A tyrosine on a helix of the target, an Hpt domain-containing protein from Gracilimonas, touched all three CDR loops of the starting nanobody. Every structure and binding effect described here came from computation, and none was measured.

Target sequence: MGKIDLSYLENMSGGDNAMIVEMIELFLQETPLHLDNLKEADQNSQWNKVASEAHKIKPIMLYVGLSELNLVCKKIEDNAKGDQDPELSNELIKQLEAGYKDVSGDLETKIEELR

Starting nanobody: QVQLVETGGGLVQAGGSLRLSCAASGNISSIDQWGWFRQAPGKQRELVAAIIFFDITIYADSVKGRFTISRDNTKGSVYLQMNSLKPEDTAVYYCAAAILEPVGKLNIYWGRGTQVTVSS

Structure prediction before any mutation:
């Protein structure tokens, strides 16, 4: 559903395609590690850590224009700081992981177009 | 809202060093990313160094190994240590900060710039 929007990276890179590719490669390399940290914290009911990990991931979704996934991260963080509903937390994290997987393929294609 | 002020520019001989500082005022807790850009006369503004997501640092090829970006979150400040300066580094240097707005949008704010001049 969310379309990739590289306008932020274009502005932050000064329009340099090689820098944009590097930033996307770093996004693809690092985001799974943080998603794993988020999932582990959720499985262990470490709500402060769930909140802090979701907080770190949240702006990253916007670098590639994924406002829907950014909203999912916000919901994860707000739940962890508030109601701490474990079923909702797990469900939202699954949505985030599935959404990331869909987008990662599209980003790989975009890298090849920019080269 | 954030205002950015650069300091530390000036005139230096080739081979020398300068340290640029950028202090943010306002809602500094919202700053997510930092960058240093530069613009020489008649050229487009270019990224020099950035601290992006997950505290990863990136550098333009022309400055790798010579420049180091760092930050102090408690002061709302970012720094650029510039070593082994070359005349080609002469430019106005701009600080930039990306802030996450309440509506889930990243906005980039810019400082007024500081002149760096490297004489041969």
């Amino acid at each position: 559903m969310g379309k990739i929007d590289l306008s932020y990276l274009e502005n932050m890179s000064g329009g340099d395609n090689a820098m944009i590719v590097e930033m996307i490669e770093l996004f693809l390399q690092e985001t799974p590690l943080h998603l794993d940290n988020l999932k582990e914290a959720d499985q262990n009911s470490q709500w402060n850590k769930v909140a802090s990990e979701a907080h770190k991931i949240k702006p990253i979704m916007l670098y590639v224009g994924l406002s829907e996934l950014n909203l999912v991260c916000k919901k994860i963080e707000d739940n962890a700081k508030g109601d701490q509903d474990p079923e909702l937390s797990n469900e939202l994290i699954k949505q985030l992981e599935a959404g990331y997987k869909d987008v990662s393929g599209d980003l790989e294609t975009k890298i090849e177009e920019l080269r | 809202q954030v205002q950015l002020v650069e300091t530390g520019g000036g005139l230096v001989q080739a081979g020398g060093s300068l340290r640029l500082s950028c202090a943010a005022s306002g809602n500094i807790s919202s700053i997510d990313q930092w960058g240093w850009f530069r613009q020489a006369p008649g050229k487009q503004r270019e990224l020099v160094a950035a601290i992006i997501f997950f505290d990863i640092t990136i550098y333009a090829d022309s400055v790798k190994g010579r420049f180091t970006i760092s930050r102090d979150n408690t002061k709302g400040s970012v720094y650029l240590q510039m070593n082994s300066l070359k005349p080609e580094d002469t430019a106005v240097y701009y600080c930039a900060a990306a802030i996450l707005e309440p509506v889930g949008k990243l906005n980039i704010y810019w400082g007024r710039g500081t002149q760096v001049t490297v004489s041969s």

Numbering runs sequentially along each chain, without an antibody scheme. That tyrosine, Tyr63, met the binder's Asp32 and Gln33 in CDR1, Phe53 in CDR2 and Leu106 in CDR3. The surrounding target helices offered hydrophobic residues such as Leu26, Phe27 and Ile60, alongside charged ones such as Glu30 and Lys58. Each trial modified the best design so far, called the reference, and was compared with it.

In trial 1, predicted affinity after p.Ile56Ser stood above that of the starting design. In CDR2, isoleucine had rested against the target's Leu26 and Glu30. Serine kept the leucine contact and hydrogen-bonded to the glutamate, plausibly a better match for a carboxylate, while the binder's Ile52 and Phe53 gained hydrophobic contacts. This became the reference.

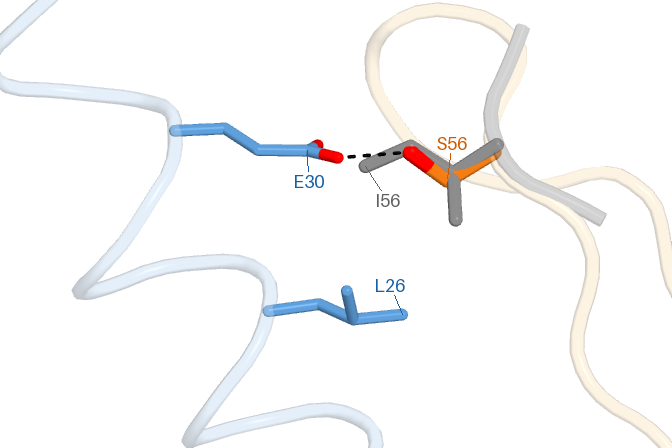
The p.Ile56Ser change, with the old side chain gray, the new one orange, and target Leu26 and Glu30 blue. Dashes in these pictures mark polar contacts in a single prediction; the text follows the consensus of the predictions, so the two can differ.

Trial 2 introduced p.Leu100Tyr in CDR3, and modelled binding was about the same. Leucine had touched only the target's Leu62, whereas tyrosine also reached Lys58 and Pro59 and hydrogen-bonded to Asn70. The contacts did not explain why this brought no gain, and leucine stayed.

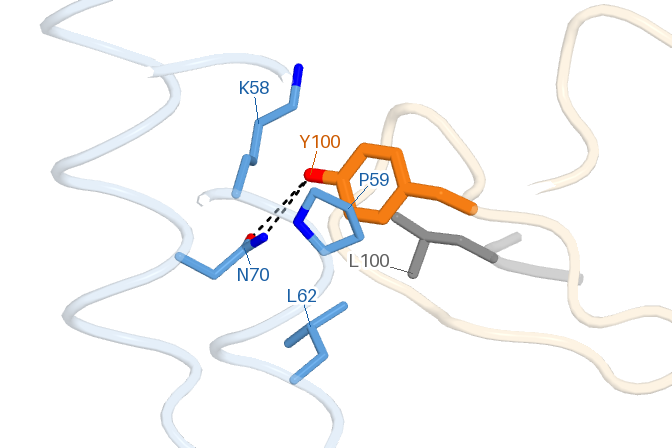
The p.Leu100Tyr change beside target Lys58, Pro59, Leu62 and Asn70.

For trial 3, the model estimated that p.Phe54Tyr diminished binding. This CDR2 phenylalanine had nestled among the target's Glu30, Thr31, His34, Lys56, Ile57 and Ile60, but tyrosine retained only Lys56. The pocket probably could not accommodate the added hydroxyl.

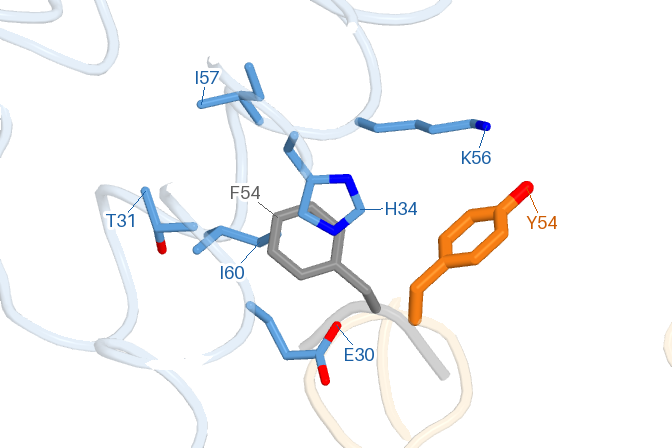
The p.Phe54Tyr change among target Glu30, Thr31, His34, Lys56, Ile57 and Ile60.

The trial 4 variant, p.Phe53Met with p.Leu106Val, was a weaker predicted binder than the reference. Methionine lost the ring's contacts with target Leu9 and Met23, while valine kept leucine's partners, target Tyr8, Leu62 and Tyr63. That hinted at position 53, although this pair alone could not assign blame.

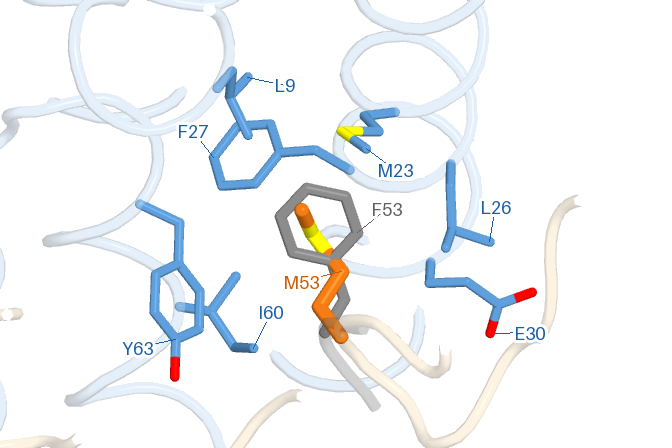
The p.Phe53Met change near target Leu9, Met23, Leu26, Phe27, Ile60 and Tyr63.

In trial 5, computed affinity after p.Ile58Met and p.Ile108Ser fell below the reference's. In CDR2, Met58 held the target's Glu22 and Met23 but let go of Met19 and Leu26. In CDR3, Ile108 had lain against target Tyr8, Asn11 and Met12, whereas serine only grazed Tyr8. Either loss of packing could have been responsible.

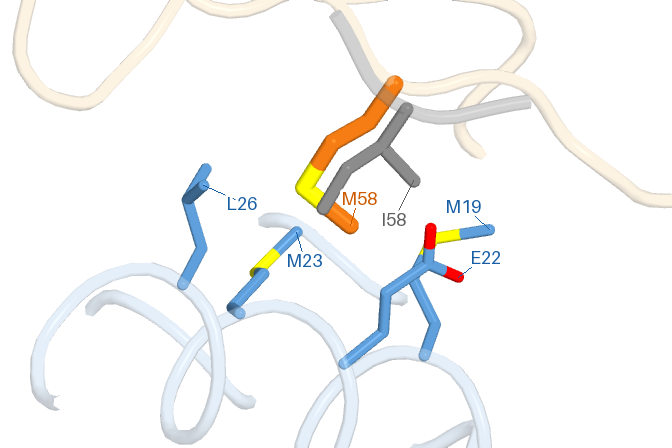
The p.Ile58Met change beside target Met19, Glu22, Met23 and Leu26.

Trial 6 put p.Asp32His into CDR1, and predicted binding was essentially preserved. Aspartate's hydrogen bond to target Tyr63 gave way to histidine resting on Pro59, apparently an even trade. The reference stayed as it was.

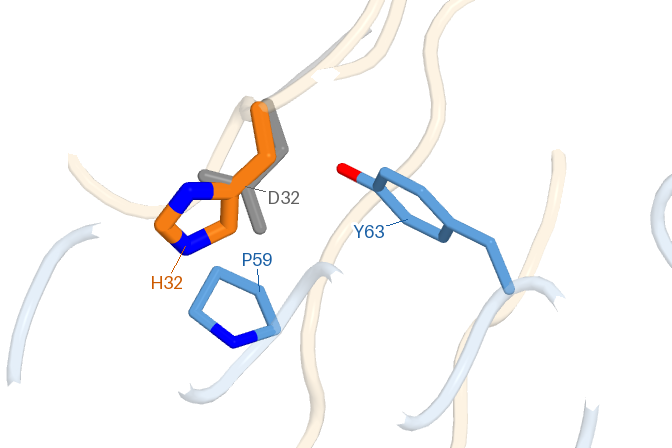
The p.Asp32His change beside target Pro59 and Tyr63.

For trial 7, the model estimated that p.Ile58Thr with p.Tyr59Arg greatly diminished binding. Threonine hydrogen-bonded to target Glu22 but gave up isoleucine's packing across Met19, Glu22, Met23 and Leu26. Binder position 59 hardly reached target Met19 with either side chain. Lost hydrophobic cover was a likely cause, though an effect of the arginine could not be excluded.

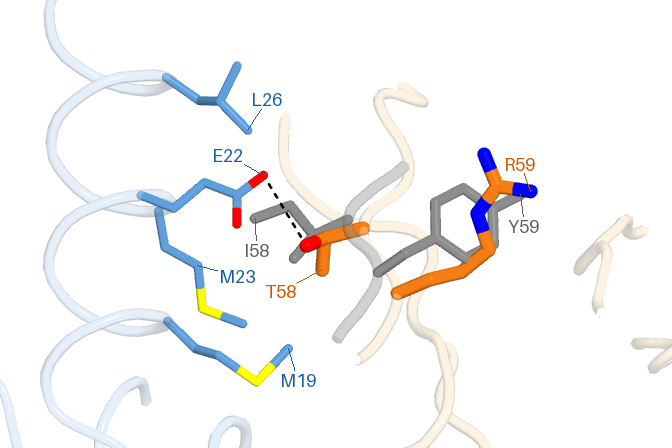
The p.Ile58Thr and p.Tyr59Arg changes near target Met19, Glu22, Met23 and Leu26.

The trial 8 variant, p.Phe53Met alone, was a weaker predicted binder than the reference. Contacts with target Leu9 and Met23 vanished again, as did binder Ser56's hydrogen bond to target Glu30. This half of trial 4 was thus costly by itself, presumably because a flexible chain filled the hydrophobic patch less well than a broad, rigid ring.

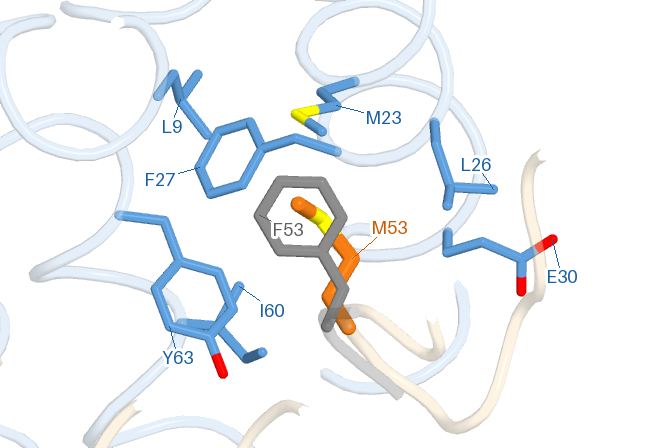
The p.Phe53Met change among target Leu9, Met23, Leu26, Phe27, Glu30, Ile60 and Tyr63.

In trial 9, expected affinity after p.Ile108Leu stood roughly level with the reference's. Leucine kept the target's Asn11 and Met12 but lost Tyr8. Similar size and hydrophobicity seemed sufficient here, and isoleucine remained.

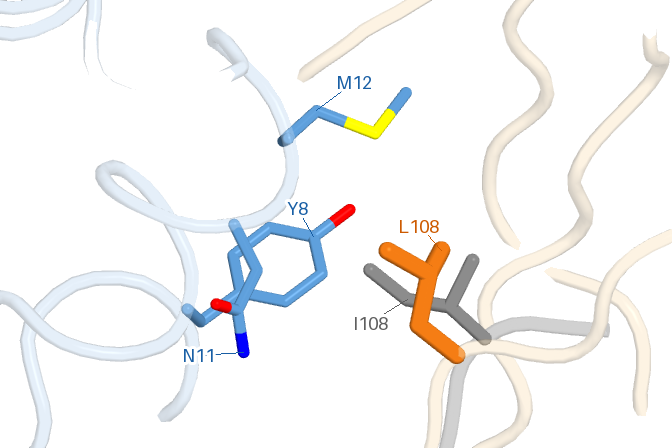
The p.Ile108Leu change beside target Tyr8, Asn11 and Met12.

Trial 10 introduced p.Phe54Ile, and modelled binding declined. Isoleucine still met the target's His34, Lys56 and Ile60, but no longer Glu30, Thr31 or Ile57. Hydrophobicity alone was apparently insufficient without the reach of the flat ring.

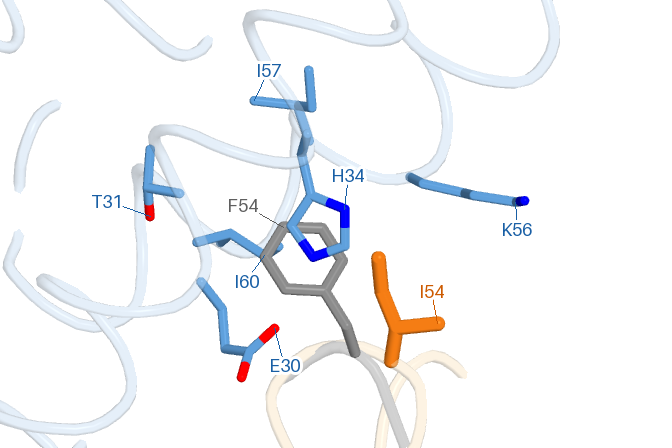
The p.Phe54Ile change among target Glu30, Thr31, His34, Lys56, Ile57 and Ile60.

For trial 11, the model estimated that p.Phe54Thr weakened binding. Of the phenylalanine's many contacts, only a faint one with target His34 survived. The small, polar threonine probably left most of the pocket unfilled.

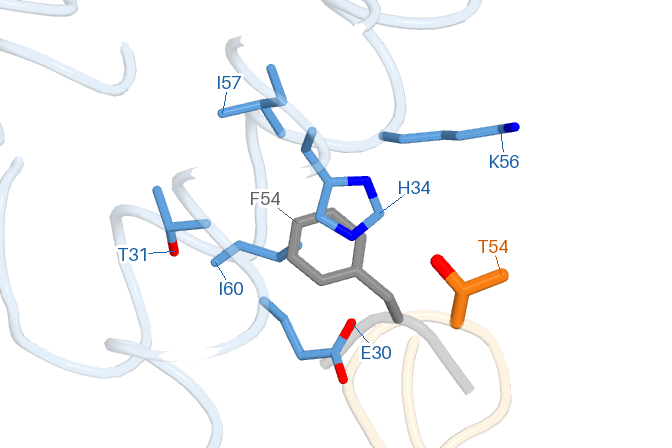
The p.Phe54Thr change with target Glu30, Thr31, His34, Lys56, Ile57 and Ile60.

The trial 12 variant, p.Gln33Ser with p.Leu100Glu, was a stronger predicted binder than the reference. Gln33 had leaned on target Tyr8 and Tyr63 and hydrogen-bonded to the former; serine bonded to Tyr63 instead. Glu100 kept the contact with target Leu62 and added a salt bridge to Lys58 and a hydrogen bond to Asn70. Elsewhere, binder Val103 reached target Lys74, while binder Ser56 lost its hydrogen bond. Charge pairing was an attractive explanation, but neither change was made alone. Both joined p.Ile56Ser in the reference.

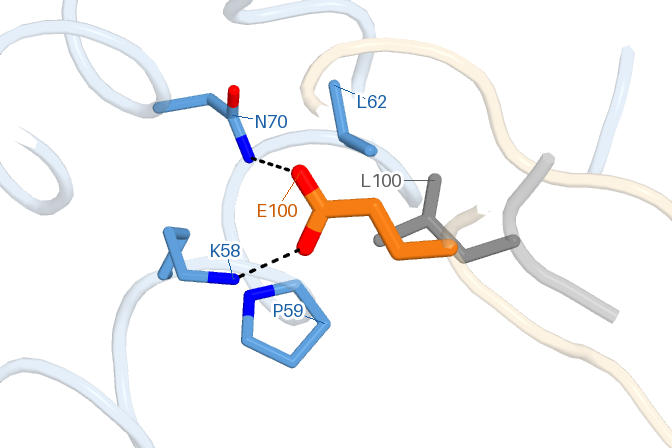
The p.Leu100Glu change beside target Lys58, Pro59, Leu62 and Asn70.

In trial 13, computed affinity after p.Ser56His and p.Thr57Tyr lay below that of the new reference. Histidine kept serine's contact with target Leu26 and added packing and a hydrogen bond at Glu30. Its CDR2 neighbour Thr57 had only brushed Leu26, and tyrosine found no lasting partner. These contacts did not account for the decline.

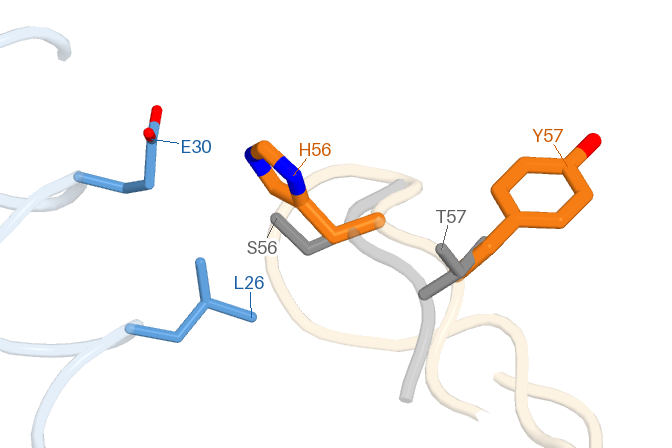
The p.Ser56His and p.Thr57Tyr changes near target Leu26 and Glu30.

Trial 14 applied p.Ile108Leu to this newer reference, and predicted binding was about unchanged. Isoleucine by then touched only target Tyr8, which leucine scarcely reached, suggesting that this contact contributed little. The change was not kept.

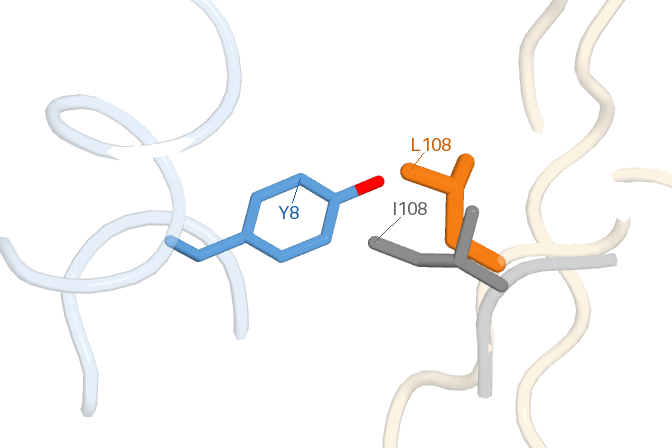
The p.Ile108Leu change beside target Tyr8.

For trial 15, the model estimated that p.Glu100Met diminished binding. Methionine lay along the target's Lys58, Pro59 and Leu62, but the salt bridge and the hydrogen bond to Asn70 were gone. Since tyrosine had bonded to Asn70 without benefit in trial 2, the negative charge looked like the valuable feature.

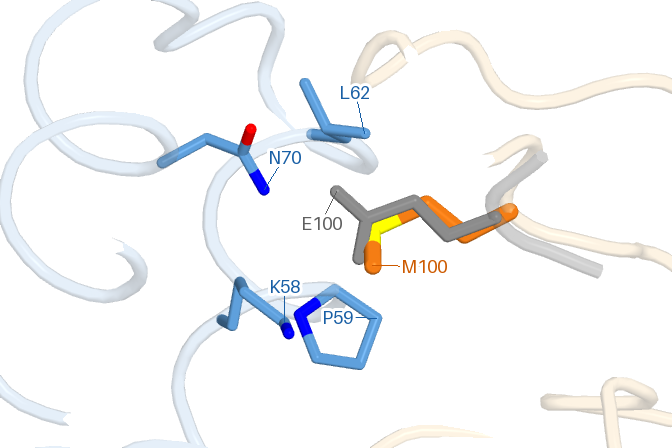
The p.Glu100Met change beside target Lys58, Pro59, Leu62 and Asn70.

The trial 16 variant, p.Phe54Gln with p.Leu106Asp, was a far weaker predicted binder than the reference. Glutamine touched target Lys56 and hydrogen-bonded to its backbone but lost the rest of the pocket. Aspartate made no stable contact where leucine had covered target Tyr8, Leu62 and Tyr63. Turning both hydrophobic anchors polar probably caused the large drop, in unknown shares.

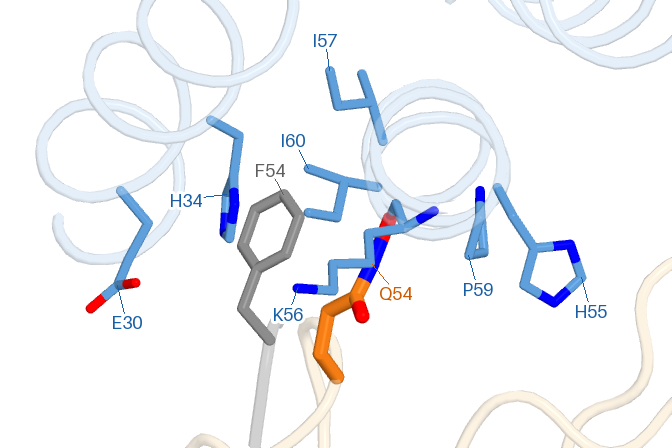
The p.Phe54Gln change among target Glu30, His34, His55, Lys56, Ile57, Pro59 and Ile60.

In trial 17, predicted affinity after p.Asp32His rose above the reference's. Aspartate had been touching only target Pro59, whereas histidine lay against both Pro59 and Tyr63. Binder Ser56 also regained its bond to target Glu30, and binder Ile58 its contact with Glu22. Unlike in trial 6, aspartate had no hydrogen bond to surrender, and the smaller Ser33 next door may have left room for the ring. The change was kept.

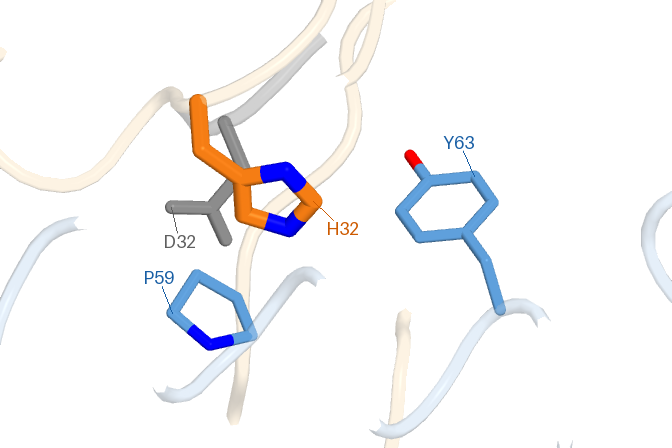
The p.Asp32His change with target Pro59 and Tyr63.

The best design overall therefore carried p.Asp32His, p.Gln33Ser, p.Ile56Ser and p.Leu100Glu. It was predicted to bind far better than the starting nanobody, with a confidently modelled interface.

Final nanobody: QVQLVETGGGLVQAGGSLRLSCAASGNISSIHSWGWFRQAPGKQRELVAAIIFFDSTIYADSVKGRFTISRDNTKGSVYLQMNSLKPEDTAVYYCAAAIEEPVGKLNIYWGRGTQVTVSS

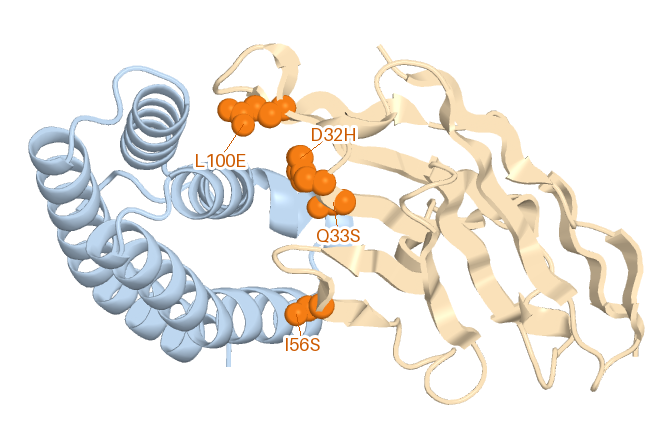
The final complex, with the target pale blue, the binder pale orange, and side chains that differ from the start as orange spheres.

Against this target, the predictions favored a hydrophobic core in CDR2: Phe53 on the target patch around Leu26, Phe27 and Ile60, and Phe54 in the pocket lined by His34, Ile57 and Ile60. The binder's Ile58, on target Met23 and Leu26, and its Leu106, on Tyr8, Leu62 and Tyr63, also appeared to need their aliphatic bulk, though they were changed only in pairs. Position 108 accepted either isoleucine or leucine.

Around that core, the preferred binder residues were polar: Ser56 facing target Glu30, an acidic Glu100 facing Lys58 and Asn70, and Ser33 and His32 beside Tyr63, with the histidine helping only once Ser33 and Glu100 were present. The predictions argued against replacing either phenylalanine, even with something similar, against removing the charge at position 100, and against trading broad hydrophobic packing for an isolated hydrogen bond.